Researcher: The target is a zinc-ribbon domain containing protein from Burkholderiales.

Target sequence: MSTLIDRTKWSDASRRSSGHYDAQATEYEGIRCQCRKCTRSFVFSAEEQKTTYEVEKRFVWYLPKYCKECIDGD

Starting antibody Fv: VH: QVQLVQSGAEVKKPGSSVKVSCKASGYTFGEYMIHWVRQAPGQGLEWIGWIFPGFDDIEYNEKFKGKATITADESTNTAYMELSSLRSEDTAVYYCARYDFVYYSMYWGQGTLVTVSS VL: DIQMTQSPSTLSASVGDRVTITCRSSQSIRNPRIINLLEWYQQKPGKAPKLLIYKTSNLQSGVPARFSGSGSGTEFTLTISSLQPDDFATYYCFQNNPQQSTFGQGTKVEVK

Co-folded model of the target and the binder:
Amino acid sequence: MSTLIDRTKWSDASRRSSGHYDAQATEYEGIRCQCRKCTRSFVFSAEEQKTTYEVEKRFVWYLPKYCKECIDGD
Amino acid sequence: QVQLVQSGAEVKKPGSSVKVSCKASGYTFGEYMIHWVRQAPGQGLEWIGWIFPGFDDIEYNEKFKGKATITADESTNTAYMELSSLRSEDTAVYYCARYDFVYYSMYWGQGTLVTVSS
Amino acid sequence: DIQMTQSPSTLSASVGDRVTITCRSSQSIRNPRIINLLEWYQQKPGKAPKLLIYKTSNLQSGVPARFSGSGSGTEFTLTISSLQPDDFATYYCFQNNPQQSTFGQGTKVEVK
Repeated sequence: MSTLIDRTKWSDASRRSSGHYDAQATEYEGIRCQCRKCTRSFVFSAEEQKTTYEVEKRFVWYLPKYCKECIDGD
Repeated sequence: QVQLVQSGAEVKKPGSSVKVSCKASGYTFGEYMIHWVRQAPGQGLEWIGWIFPGFDDIEYNEKFKGKATITADESTNTAYMELSSLRSEDTAVYYCARYDFVYYSMYWGQGTLVTVSS
Repeated sequence: DIQMTQSPSTLSASVGDRVTITCRSSQSIRNPRIINLLEWYQQKPGKAPKLLIYKTSNLQSGVPARFSGSGSGTEFTLTISSLQPDDFATYYCFQNNPQQSTFGQGTKVEVK
């Protein structure tokens, strides 16, 4: 339930670009990313995606560039 | 109709900088990303970066970090790409292109030739 | 960074030939959230590139049916089933990745 996709809460641009998330998908799935600082693999979690796309209204193409360890040292 | 009109050709000396403009019309400027791509004479296409003006989001090819600066002005529907510390190897045609997520295509500007010579 | 390597760099062919161009990425493009946005472009001298294939295998509107694309993971192929005079051009694969977009170095298809 907390990871269900609510496309009505996406930005307008994201709604027009729904092809970036499988149109049949009903839930976010963790996305494997590579950190640009340490080069290690990390996961952009379903919960983080929901906040990012539905609350912060970031475009659904957005992916984090750095793992949490490399960001938290700011 | 989507249109991207770029600034005119430039002749520059090594060590200087150049700023290419790309004025967009026929769509909502902030809602689509714009790519910058270059092509040196007789060479392939090289991706420089993209900007998503409405989200203030930018990505660069690592090769161009510190060399290229991509910006956009939503009030004039214009994207910009600036290259610094120009070298002869930077001689190329520079394109802006709008990516269309609905129809999966790029709409290309006409290109801007930047020539770097002494 | 992800690299896209095309082969061959130059291909000499005659009208009627079957032409195959491959594109290999240094990392898998498949992502469960993002549809594979591997694209193929045709470019003729003095012109901007023209999209032929999107999402690996989908033919763009107005592109002749002799063009086809296939592939998955790290290996992708553009095929021209029977080369026509209009098909002598340079072809590029393009990975449309949210963290980095990358062109292959190109394949020039020229008259034998």

Modeller: All structures and effects on binding here are computed estimates, untested by experiment.

Researcher: I number each chain sequentially, with H: for heavy, L: for light and no prefix for the target. H:Phe101 in CDR-H3 rests against Ser17, His20, Phe59 and Trp61, and L:Ile35 in CDR-L1 against Gly19 and His20. Do H:p.Phe101Pro and L:p.Ile35Val make a weaker predicted binder?

Modeller: Not weaker, just about equivalent, so the starting design remains our reference. Proline keeps only Ser17, and valine grazes Gly19, His20 and Asp22. Surprisingly, the lost aromatic packing carries no evident cost.

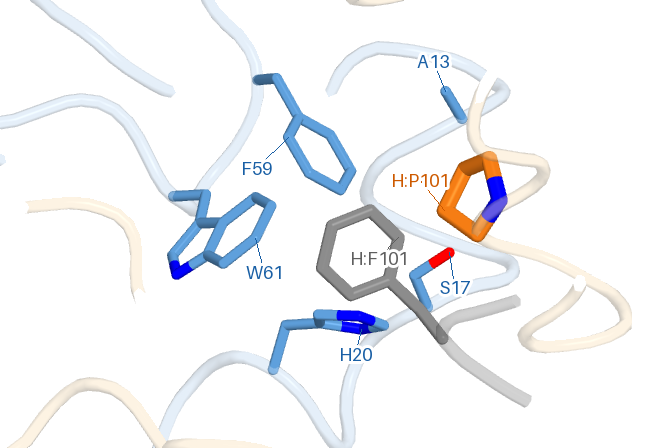
H:p.Phe101Pro near Ser17, His20, Phe59 and Trp61, with the old side chain gray, the new one orange and target residues blue. In every panel, a dashed line is a polar contact in that particular model; a bond that most other predictions lack is treated as absent in the text.

Researcher: At those same positions, any binding penalty from H:p.Phe101Ile with L:p.Ile35Asn?

Modeller: None predicted, and no bonus, so the reference stands. Isoleucine keeps the ring's partners except Trp61, while L:Asn35 hydrogen-bonds to the backbone of Gly19 and His20. Polar contacts may be replacing lost packing.

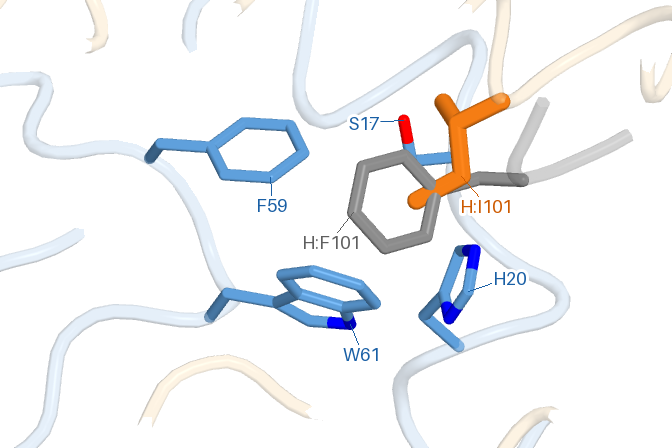
H:p.Phe101Ile beside Ser17, His20, Phe59 and Trp61.

Researcher: H:Phe52 in CDR-H2 leans on Phe59. Is H:p.Phe52Met worth it?

Modeller: Not for binding; no change is expected. Methionine also lies against Phe59, which suggests a flexible hydrophobic chain can substitute for the ring.

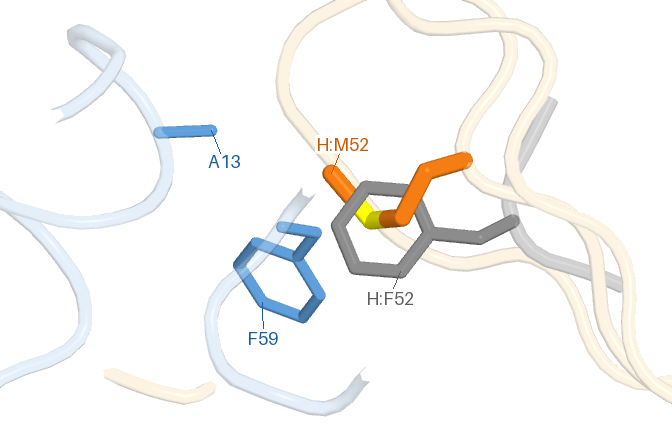
H:p.Phe52Met near Ala13 and Phe59.

Researcher: H:Met33 in CDR-H1 contacts Trp61, and H:Phe55 in CDR-H2 covers Ser11, Ala13, Arg58 and Phe59. Do H:p.Met33Glu and H:p.Phe55Glu improve predicted affinity?

Modeller: No, it is steady, and neither is kept. H:Glu33 leaves Trp61 and only skims His20. H:Glu55 forms a salt bridge with Arg58 and hydrogen-bonds to the Phe59 backbone, while H:Tyr32 and H:Tyr104 gain hydrogen bonds. These gains may offset the lost hydrophobic contact.

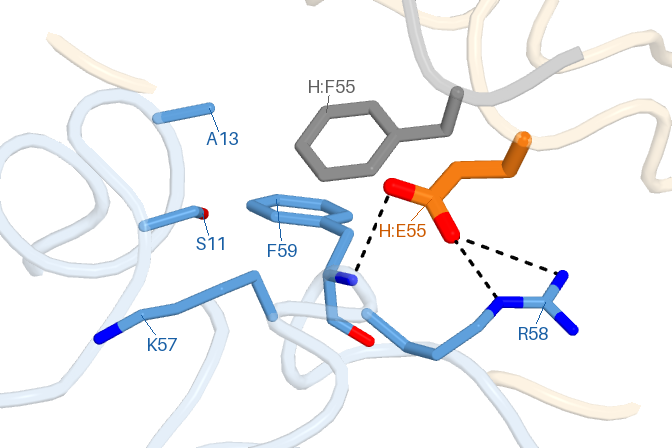
H:p.Phe55Glu among Ser11, Ala13, Lys57, Arg58 and Phe59.

Researcher: H:Ile58 in CDR-H2 only brushes Lys65. Would H:p.Ile58Val be worth keeping?

Modeller: Not especially; modelled binding barely changes. Valine brushes Lys65 too, so the missing methyl group probably does little.

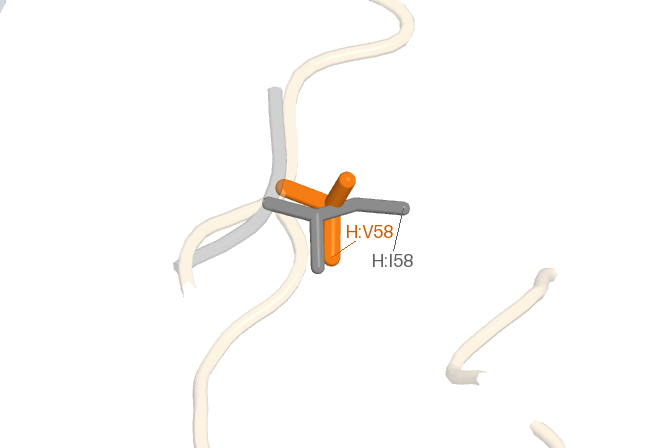
H:p.Ile58Val, with no target residue close enough to draw.

Researcher: H:Glu31 in CDR-H1 pairs with Arg16 but sits near the like-charged Asp12, and H:Tyr104 in CDR-H3 grazes Gly19. Say what H:p.Glu31Arg with H:p.Tyr104Gly does to the interaction.

Modeller: Nothing notable is predicted, so the reference stays. Arginine bridges to Asp12 but now has Arg16 as a like-charged neighbour, and glycine makes no lasting contact. With both charges nearby, the reversal seems to trade one attraction and repulsion for another.

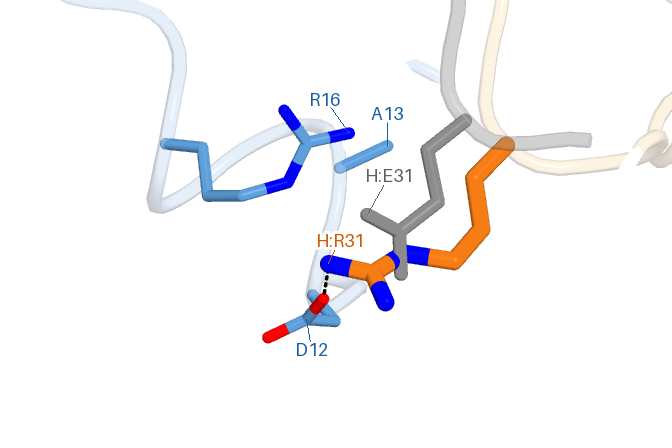
H:p.Glu31Arg near Asp12, Ala13 and Arg16.

Researcher: L:Asn36 in CDR-L1 has no stable contact. L:Gln99 in CDR-L3 touches Leu63 and hydrogen-bonds with Arg36 and the Pro64 backbone. Do L:p.Asn36Ser and L:p.Gln99Arg weaken binding?

Modeller: The mutant is predicted to be equivalent and is set aside. Serine stays out of contact. Arginine keeps Leu63, loses both hydrogen bonds and brings positive charge near Arg36. H:Tyr104 gains a bond to Ser18, but the contacts don't clearly explain the tolerance.

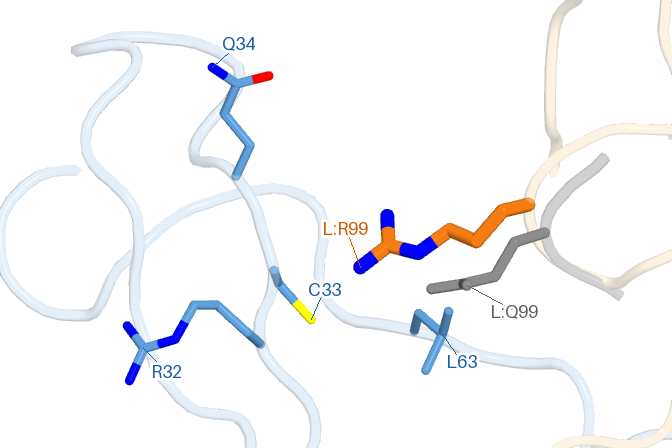
L:p.Gln99Arg near Arg32, Cys33, Gln34 and Leu63, with the old binder laid onto the new pose.

Researcher: In CDR-L1, L:Pro32 makes no consistent contact and L:Arg33 lies against Tyr21 and Ile31. Any penalty from L:p.Pro32Gly with L:p.Arg33Asn?

Modeller: None; a large bonus is predicted, and this mutant becomes the reference. L:Asn33 hydrogen-bonds to Tyr21 and the Glu27 backbone, pairs backbone to backbone with Asp22, and nestles against Tyr21, Ala25 and Glu29. Glycine lightly touches Glu29, Gly30 and Ile31, and L:Arg30 gains a salt bridge to Asp22. Removing proline's constraint may let a short polar side chain settle into this target loop, though the two swaps can't be credited separately.

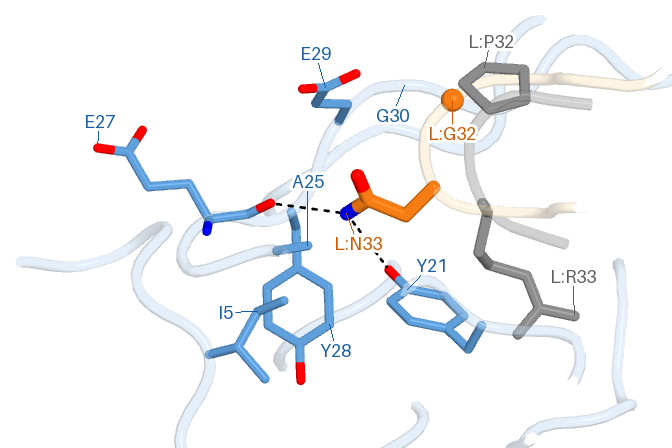
L:p.Arg33Asn and L:p.Pro32Gly near Tyr21, Ala25, Glu27, Glu29 and Gly30.

Researcher: In this reference, H:Phe55 contacts Phe59 and the H:Ile58 backbone hydrogen-bonds to Arg36. Are H:p.Phe55Thr and H:p.Ile58Asp worth it?

Modeller: Probably, yes. A gain in binding is predicted, so both enter the reference. Threonine only grazes Phe59, and the H:Asp58 backbone bonds to Lys65. H:Met33 gains Phe59, H:Trp50 gains Trp61 and H:Phe52 gains Ala13, although H:Asp57 loses its Lys65 bridge and L:Leu37 leaves Trp61. Less bulk may let the neighbours close in, and an acid may suit this basic patch, but neither swap is isolated.

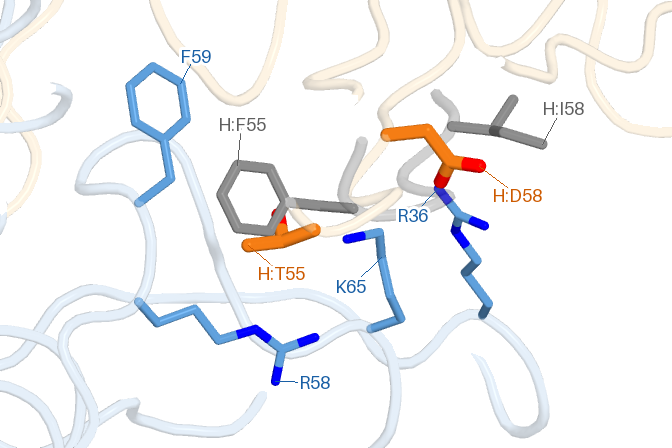
H:p.Ile58Asp and H:p.Phe55Thr near Arg36, Arg58, Phe59 and Lys65.

Researcher: H:Phe52 now touches both Ala13 and Phe59. Does H:p.Phe52His improve affinity?

Modeller: No, computed affinity is steady, so phenylalanine stays. Histidine keeps Phe59 and loses Ala13, while H:Thr55 and H:Asp57 close on Phe59. A more polar ring appears adequate.

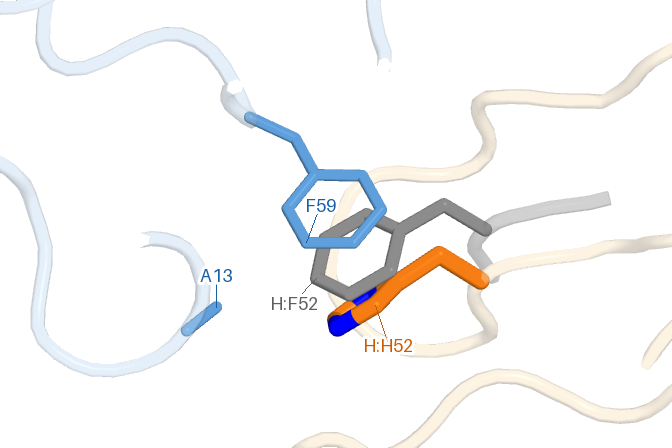
H:p.Phe52His beside Ala13 and Phe59.

Researcher: Would H:p.Phe52Tyr, replacing that same ring, be worth keeping?

Modeller: Not especially; predicted binding hardly moves. Tyrosine also holds Phe59 without Ala13. Every variant here retains Phe59, so that contact may be all the position needs.

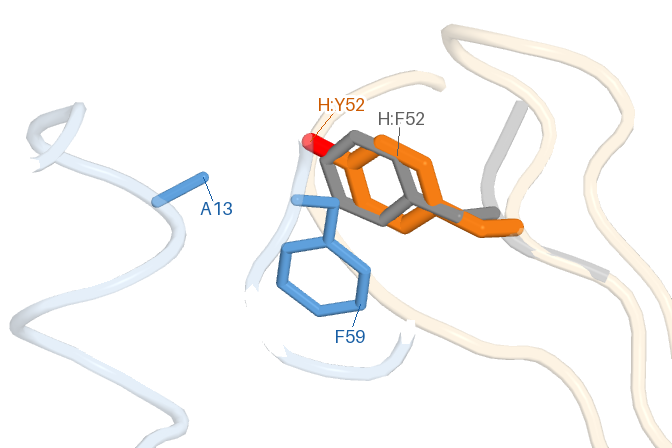
H:p.Phe52Tyr beside Ala13 and Phe59.

Researcher: H:Asp57 in CDR-H2 forms a salt bridge with Arg58 and touches Tyr62. L:Ile35 contacts His20 and Asp22, with a backbone bond to His20. Say what H:p.Asp57Ala with L:p.Ile35Tyr does.

Modeller: The pair loosens the modelled interaction and is dropped. Alanine touches Phe59 but cannot pair with Arg58, which turns to H:Asp56. Tyrosine keeps Asp22 and the backbone bond but no longer packs against His20. The missing charge is a plausible cause, though either swap could contribute.

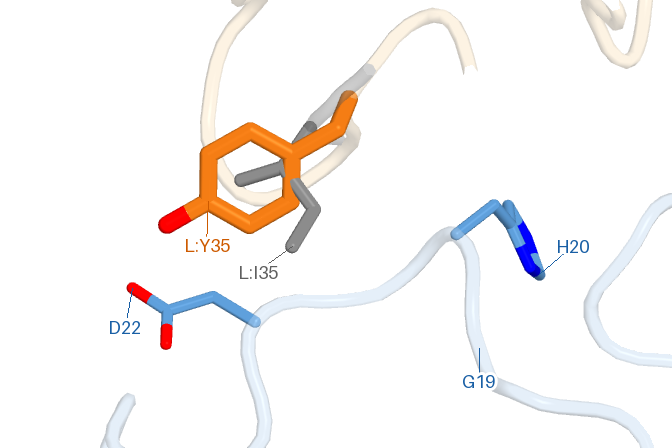
L:p.Ile35Tyr near Gly19, His20 and Asp22.

Researcher: Does H:p.Asp57Gly alone, at that contact with Arg58 and Tyr62, make a weaker binder?

Modeller: Yes, a weaker one is predicted, so aspartate stays. Glycine holds no contact, H:Met33 loses Phe59 and H:Phe52 loses Ala13. H:Asp56 again takes over Arg58, evidently without making up the loss. A bridge from position 57 may help seat the neighbouring residues.

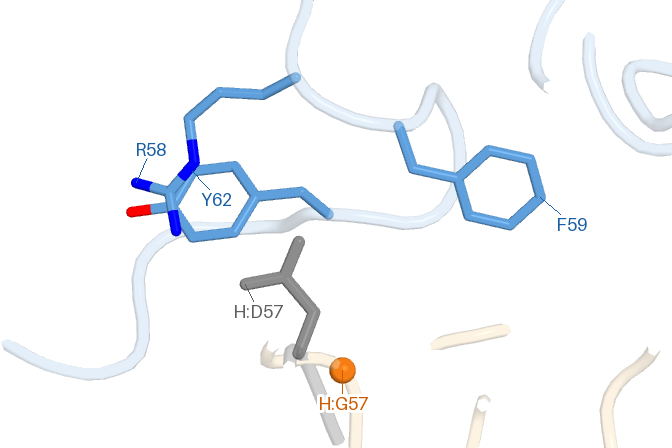
H:p.Asp57Gly near Arg58, Phe59 and Tyr62.

Researcher: L:Leu37 in CDR-L1 sits against Gly19 and His20. Any penalty from L:p.Leu37Ile?

Modeller: None expected, and no bonus, so leucine remains. Isoleucine keeps both contacts and adds Trp61. The two similar side chains seem to fill the space equally well.

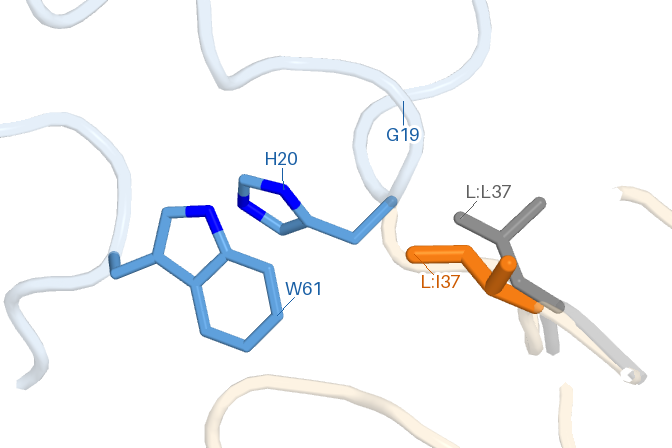
L:p.Leu37Ile near Gly19, His20 and Trp61.

Researcher: Starting again from H:Asp57 on Arg58 and Tyr62, and L:Leu37 on Gly19 and His20, are H:p.Asp57Leu and L:p.Leu37Phe worth it?

Modeller: Probably not; binding is predicted to fall, and the reference stands. L:Phe37 keeps the old partners. H:Leu57 reaches Phe59, Trp61 and Tyr62, yet Arg58 shifts to H:Asp56 and H:Met33 leaves Phe59, as with alanine and glycine. That pattern suggests hydrophobic packing cannot replace this carboxylate, although the phenylalanine may share the blame.

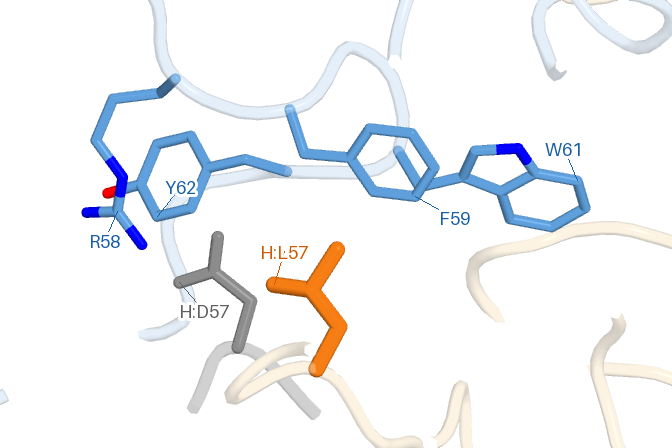
H:p.Asp57Leu among Arg58, Phe59, Trp61 and Tyr62.

Researcher: L:Asn97 in CDR-L3 makes only glancing contact with Trp61. Does L:p.Asn97Gly improve affinity?

Modeller: Yes, predicted affinity improves, and this is the new reference. Glycine is just as marginal at Trp61, but CDR-L1 contacts shift. L:Ile34 gains His20 and Tyr21, and L:Leu37 trades Gly19 for Trp61, while L:Arg30 and L:Ile35 lose some packing. The benefit looks indirect, perhaps from extra room or backbone freedom.

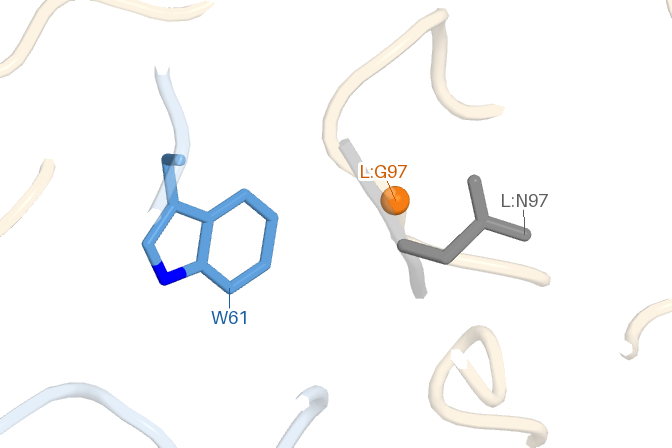
L:p.Asn97Gly beside Trp61.

Researcher: L:Ile34 in CDR-L1 now touches His20, Tyr21, Ile31 and Leu63. Would L:p.Ile34Thr be worth keeping?

Modeller: Not especially; computed binding barely changes, so isoleucine stays. Threonine keeps His20 and Tyr21 but loses Ile31 and Leu63, suggesting those two hydrophobic contacts are dispensable.

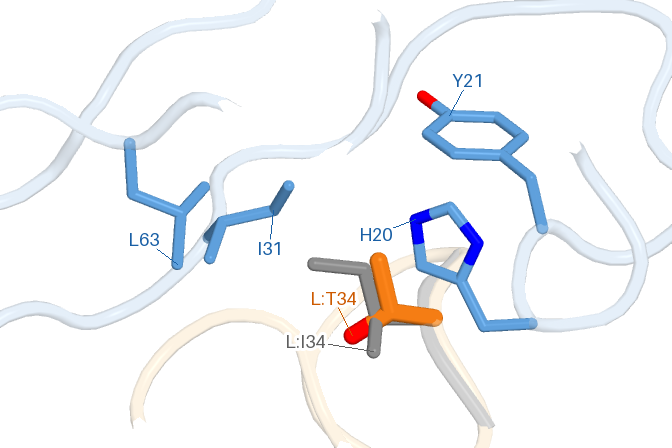
L:p.Ile34Thr near His20, Tyr21, Ile31 and Leu63.

Researcher: Which design is best overall?

Modeller: The one carrying H:p.Phe55Thr, H:p.Ile58Asp, L:p.Pro32Gly, L:p.Arg33Asn and L:p.Asn97Gly. It is predicted to bind far better than the start, with a confidently modelled interface.

Its sequence: VH: QVQLVQSGAEVKKPGSSVKVSCKASGYTFGEYMIHWVRQAPGQGLEWIGWIFPGTDDDEYNEKFKGKATITADESTNTAYMELSSLRSEDTAVYYCARYDFVYYSMYWGQGTLVTVSS VL: DIQMTQSPSTLSASVGDRVTITCRSSQSIRNGNIINLLEWYQQKPGKAPKLLIYKTSNLQSGVPARFSGSGSGTEFTLTISSLQPDDFATYYCFQNGPQQSTFGQGTKVEVK

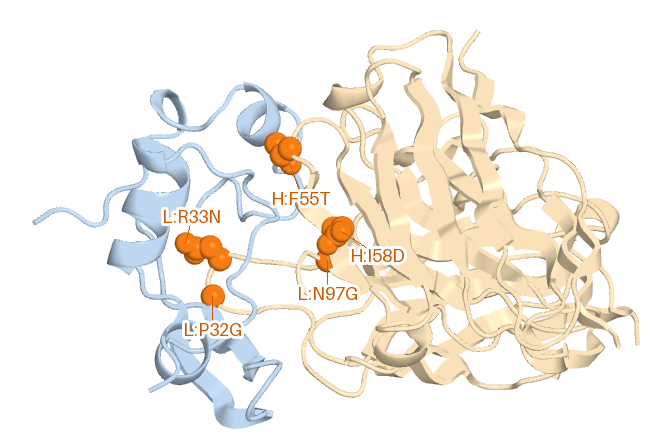
The whole final complex, with the target pale blue, the binder pale orange and side chains that differ from the start as orange spheres.

Researcher: What does this target want from a binder?

Modeller: The predictions favor a CDR-L1 that fits closely along the loop from His20 to Glu29. Flexible L:Gly32 together with small, polar L:Asn33 gives the largest step, supported by L:Arg30 pairing with Asp22 and the L:Ile35 backbone bonding to His20.

They also favor acids facing the basic residues, with H:Asp57 on Arg58, H:Glu59 on Arg36 and Lys65, and H:Glu31 on Arg16. Phe59 and Trp61 take hydrophobic cover from H:Met33, H:Trp50, H:Phe52, H:Phe101, L:Leu37 and L:Pro98, and those that were varied show some latitude. Nearby, smaller residues are preferred, namely H:Thr55 together with H:Asp58, and L:Gly97.

The main thing to avoid is replacing H:Asp57 with glycine or a nonpolar side chain, since every such mutant is predicted to bind worse, even when it adds hydrophobic contacts.